Interviewer: What chemical problem does this site pose?

Designer: Its largely helical surface mixes aromatic and aliphatic side chains with charged ones, so a binder must cover greasy patches while accommodating the charges nearby. The target is Fffdb596-a682-419e-947d-cf7e28dbb15f, from Chaetomiaceae, possibly one domain of it, and the binder is a nanobody. Every structure and outcome here is computed, not measured.

Interviewer: The target sequence is: MSRRNVLDFADQFVPFVPVAVQAHHLVNHLLQSGCDWGRLYGEALRGWFLANHGSDEERWFDAIISELKWRG

The starting nanobody, numbered sequentially along its chain, is: DVQLVESGGGVVQPGGSLRLSCVASGYTWRGYGMGWYRQAPGKEREKVAHIDDGGYILYADSAKGRFTISRDESKNTVYLQMNSLRPEDTAAYYCRARNYRQGRYYWGQGTLVTVSS

Each mutant is compared with the reference, the best design so far. How does Y56F in CDR2 fare?

Designer: It comes out level in the prediction. The binder's Y56 rests against target Y41 and L45, while phenylalanine keeps only L45. The hydroxyl seems dispensable, but the reference stays.

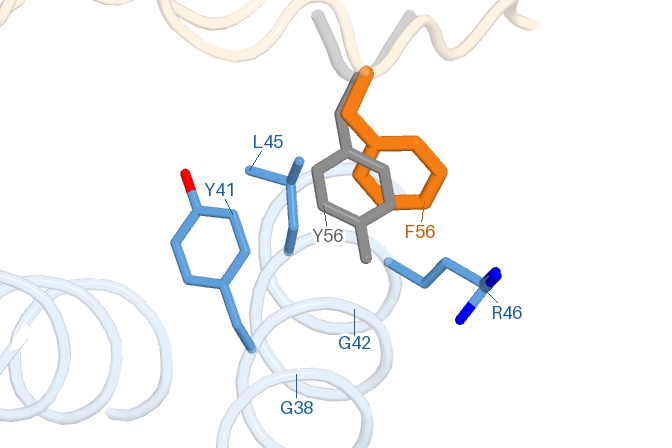
Y56F near target Y41 and L45, with the old side chain gray, the new one orange and target residues blue. In every panel, a dashed line is a polar contact in that particular model; only those that persist from model to model count as bonds in the text.

Interviewer: What about H50R, also in CDR2?

Designer: It is a far poorer predicted binder. The binder's H50 lies against target W48 and F49, and with arginine the complex cannot be placed reliably. There are no new contacts to interpret, but a long, charged chain plausibly suits this aromatic patch less than a compact ring.

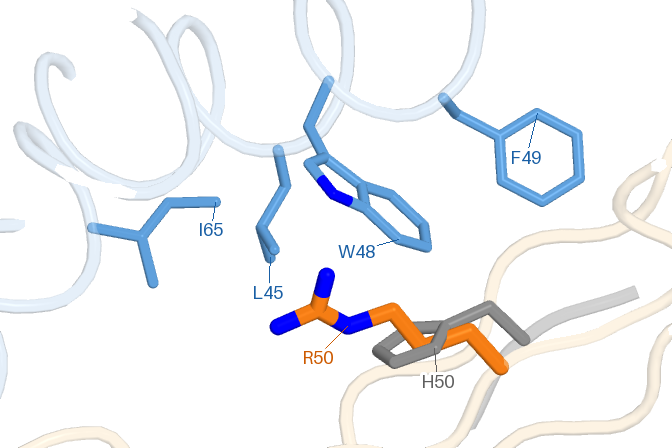
H50R with target L45, W48, F49 and I65.

Interviewer: And Y100F in CDR3?

Designer: The modelled interaction gets stronger. Tyrosine touches target I65 and K69. Phenylalanine keeps I65, reaches L45, W48 and D62, and hydrogen-bonds through its backbone to S66. Binder D52 and R101 also gain contacts, although R98 and Y105 lose hydrogen bonds. Shedding the hydroxyl probably lets the ring settle among hydrophobic side chains. This mutant becomes the reference.

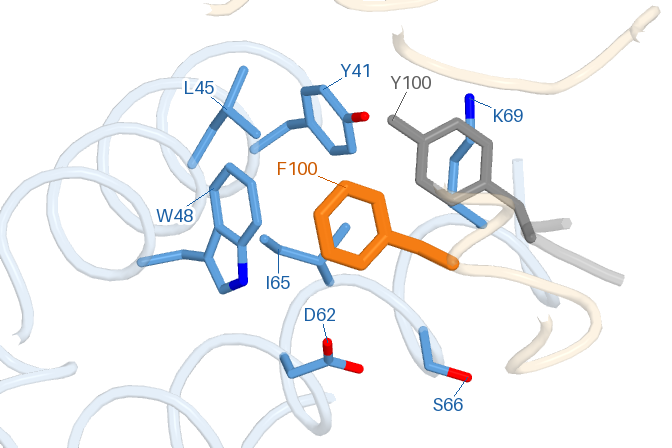
Y100F with target L45, W48, D62, I65, S66 and K69.

Interviewer: What does L58V do in CDR2?

Designer: It falls far behind in the prediction. The binder's leucine spans target L45, R46 and F49, whereas valine reaches only F49. Both are hydrophobic, so the likely problem is reach.

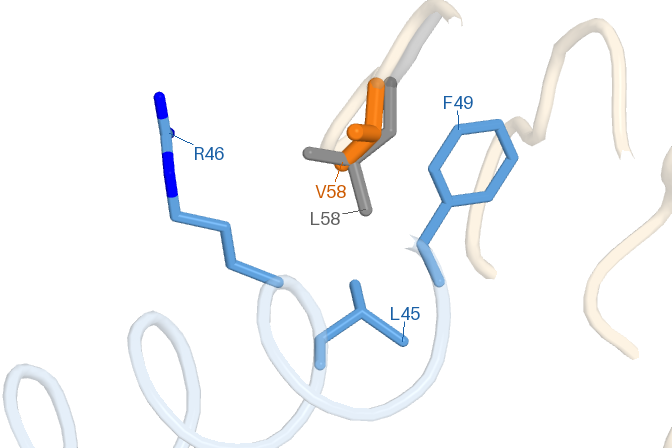
L58V with target L45, R46 and F49.

Interviewer: How about Y56V?

Designer: The score is essentially unchanged. In the current reference, binder Y56 covers target Y41, G42 and L45, and valine retains just L45. An aromatic ring appears unnecessary here. We keep tyrosine.

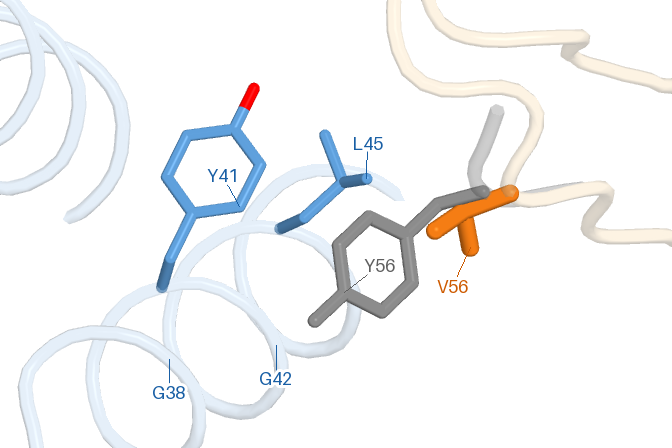
Y56V with target Y41, G42 and L45.

Interviewer: What happens with F100L?

Designer: It ties with the reference in the prediction. Leucine gives up phenylalanine's contacts and touches target K69 instead. Meanwhile binder R96 and Y105 engage target W48, and the R101 backbone bonds to S66, which may offset those and other losses. F100 stays.

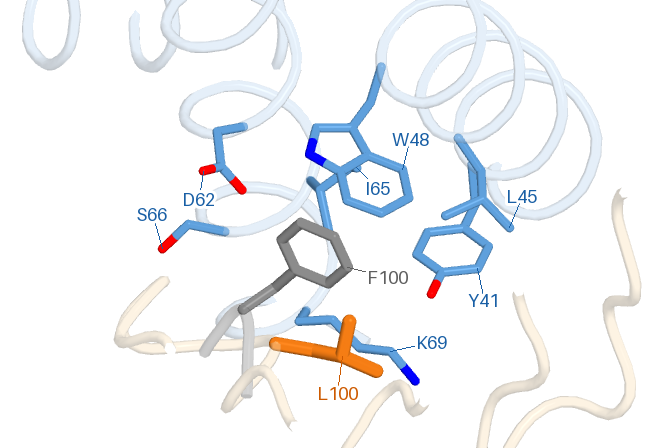
F100L with target L45, W48, I65, S66 and K69.

Interviewer: And Y59N in CDR2?

Designer: Predicted binding holds steady. Either residue only grazes target F49, and neighbouring binder A60 now meets that ring without evident benefit. The position looks peripheral, and the substitution is not kept.

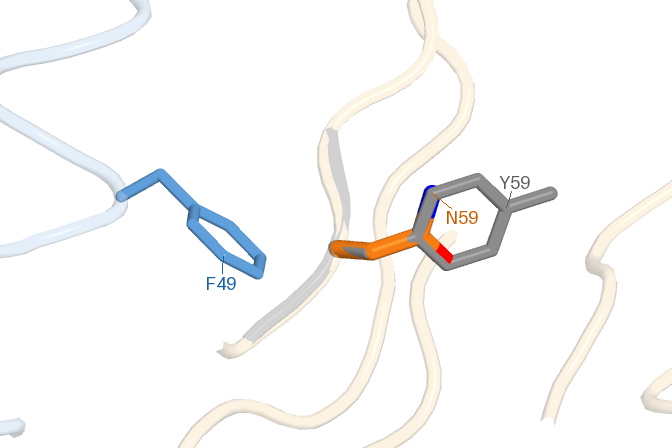
Y59N with target F49.

Interviewer: What does Y56P give?

Designer: A poorer predicted binder. Proline keeps only target L45, just as valine does, so that alone cannot explain it. Elsewhere, binder F100 loses target L45 and W48, and D52 loses L45, though R96 and R98 gain contacts. Proline's constrained backbone may shift how the loops sit.

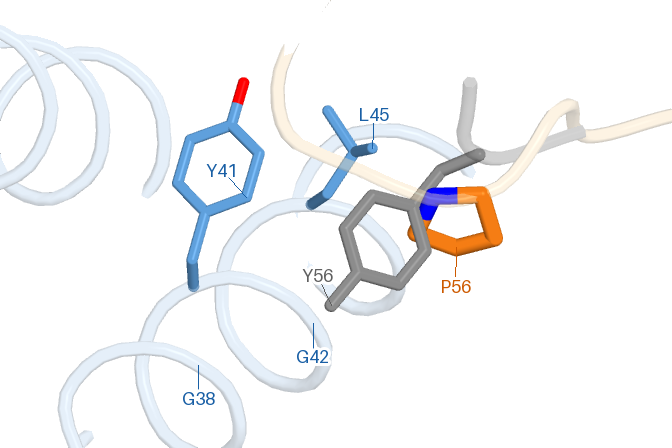
Y56P with target Y41, G42 and L45.

Interviewer: How does D53W in CDR2 compare?

Designer: It is far inferior by the score. The binder's aspartate forms a salt bridge with target K69, which tryptophan hardly reaches. Binder F100 also comes away from target L45, W48 and D62, and gains elsewhere do not compensate. Both the missing charge and the added bulk could contribute.

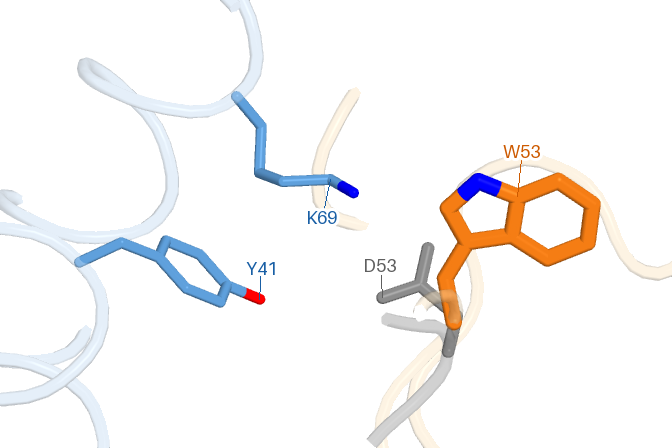
D53W with target Y41 and K69.

Interviewer: What about L58E?

Designer: The modelled interaction gets much weaker. Glutamate preserves leucine's contacts with target L45, R46 and F49 and even adds a salt bridge to R46. However, binder F100 loses target L45 and W48, and D52 loses L45. I infer that a carboxylate beside this hydrophobic patch costs more than the ion pair returns.

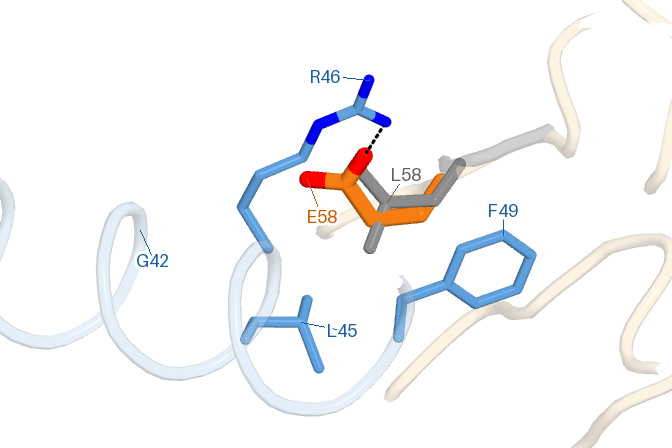
L58E with target L45, R46 and F49.

Interviewer: And R101L in CDR3?

Designer: It is neither a better nor a poorer predicted binder. Like arginine, leucine lies along target K69 and W70, though the backbone hydrogen bond to W70 disappears. Arginine's aliphatic stem may matter more than its charge. The reference keeps R101.

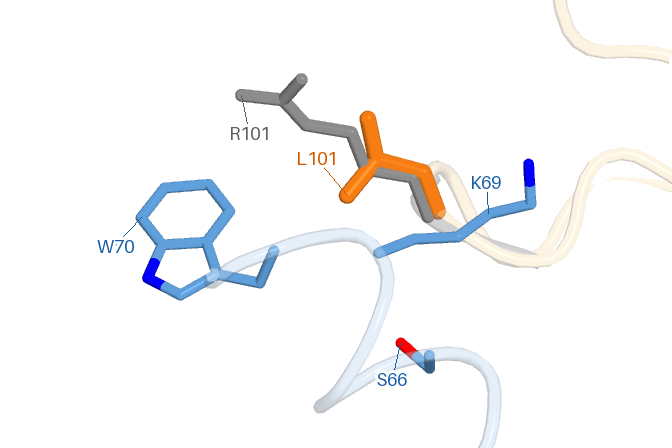
R101L with target S66, K69 and W70.

Interviewer: What does R101Y do?

Designer: That mutant comes out behind in the prediction. Tyrosine also meets target K69 and W70 without the backbone bond, but leucine tolerates that loss. Here binder F100 gains target K69 and loses L45, while D52 loses L45 and L58 loses R46. The rigid ring may nudge the binder out of position.

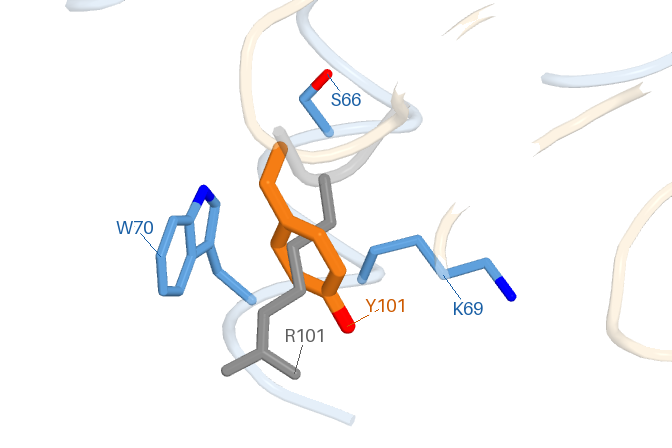
R101Y with target S66, K69 and W70.

Interviewer: How does R96K in CDR3 fare?

Designer: The modelled interaction stays about the same. In the reference, binder R96 only brushes target W48, and lysine makes no consistent contact. There seems little to lose, and arginine remains.

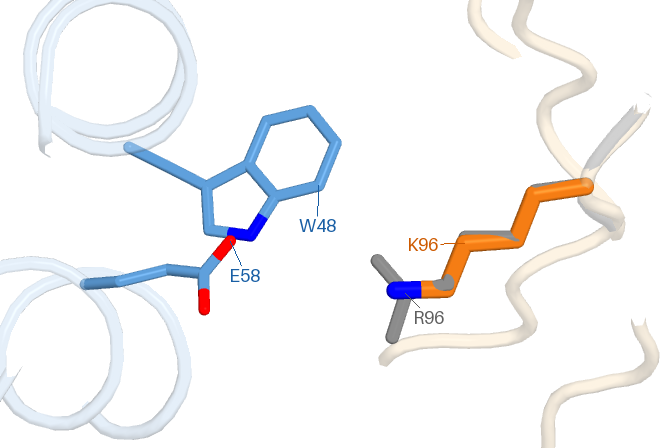
R96K with target W48 and E58.

Interviewer: And D53Q?

Designer: It lands far behind in the prediction. Glutamine is polar but neutral, and the salt bridge to target K69 dwindles to a faint contact. Binder D52 pairs with K69 instead, without rescuing the mutant. Taken with tryptophan, this suggests that the negative charge matters specifically at position 53.

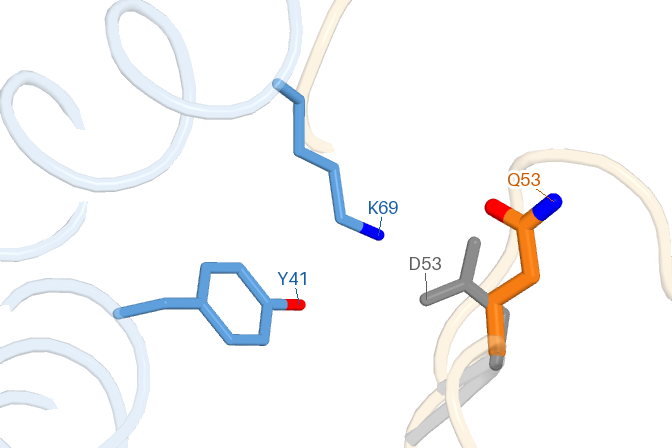
D53Q with target Y41 and K69.

Interviewer: What happens with R98I in CDR3?

Designer: It is superior by the score. The binder's arginine forms a salt bridge with target D62. Isoleucine gives that up and leans on target W48, while binder Y105 regains its hydrogen bond to D62. Covering the tryptophan is probably worth more than the ion pair, especially as D62 still has a polar partner. This is the new reference.

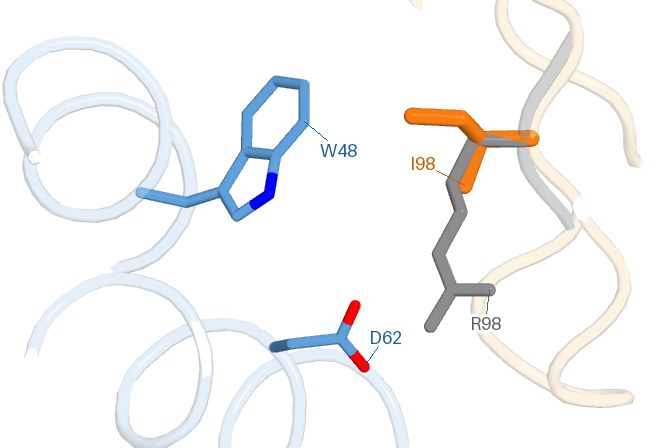
R98I with target W48 and D62.

Interviewer: What about D52L in CDR2?

Designer: The modelled interaction weakens. The binder's aspartate hydrogen-bonds to target Y41 and touches L45. Leucine contacts L45 and W48 but cannot make that bond. Although the binder's D53 backbone now bonds to Y41, F100 loses L45. Leucine may both remove a useful polar link and crowd the phenylalanine, so D52 stays.

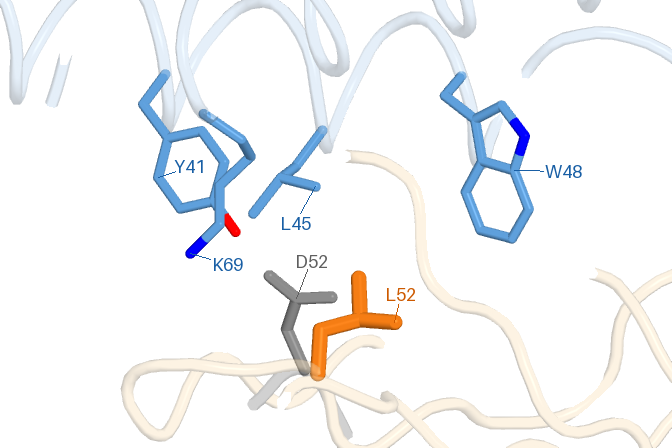
D52L with target Y41, L45, W48 and K69.

Interviewer: Which design is best overall?

Designer: Y100F/R98I, which comes out far ahead of the start and has a confidently predicted interface.

Its sequence is: DVQLVESGGGVVQPGGSLRLSCVASGYTWRGYGMGWYRQAPGKEREKVAHIDDGGYILYADSAKGRFTISRDESKNTVYLQMNSLRPEDTAAYYCRAINFRQGRYYWGQGTLVTVSS

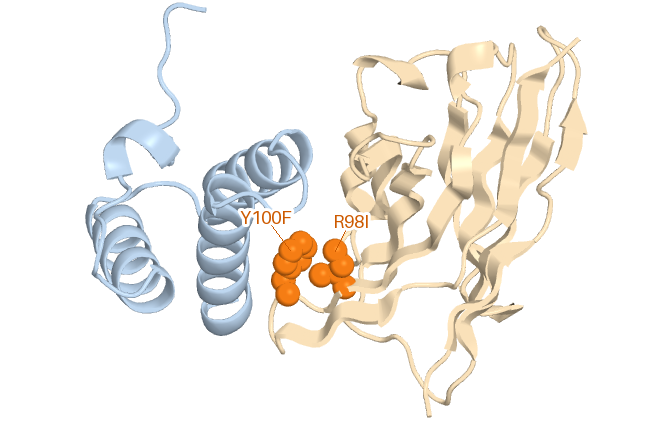
The final complex, target pale blue and binder pale orange, with the side chains changed by Y100F/R98I as orange spheres.

Interviewer: What does this target want from a binder?

Designer: The predictions favor nonpolar cover over target L45, W48, F49 and I65. On the binder, that means isoleucine at 98, phenylalanine at 100, where leucine does about as well, and leucine at 58, with the compact H50 ring alongside. They also favor two binder aspartates, D53 for target K69 and D52 for target Y41.

Binder Y105 hydrogen-bonds to target D62. In the framework, K47 bonds to the target backbone and pairs with target E58, while Y37 and W107 meet target H53. None of these is substituted, so their importance is untested.

Binder positions 56, 59, 96 and 101 allow some variation, though proline at 56 and tyrosine at 101 are disfavored. Above all, the predictions argue against arginine at 50, a shorter or charged side chain at 58, and removing the charge at 53.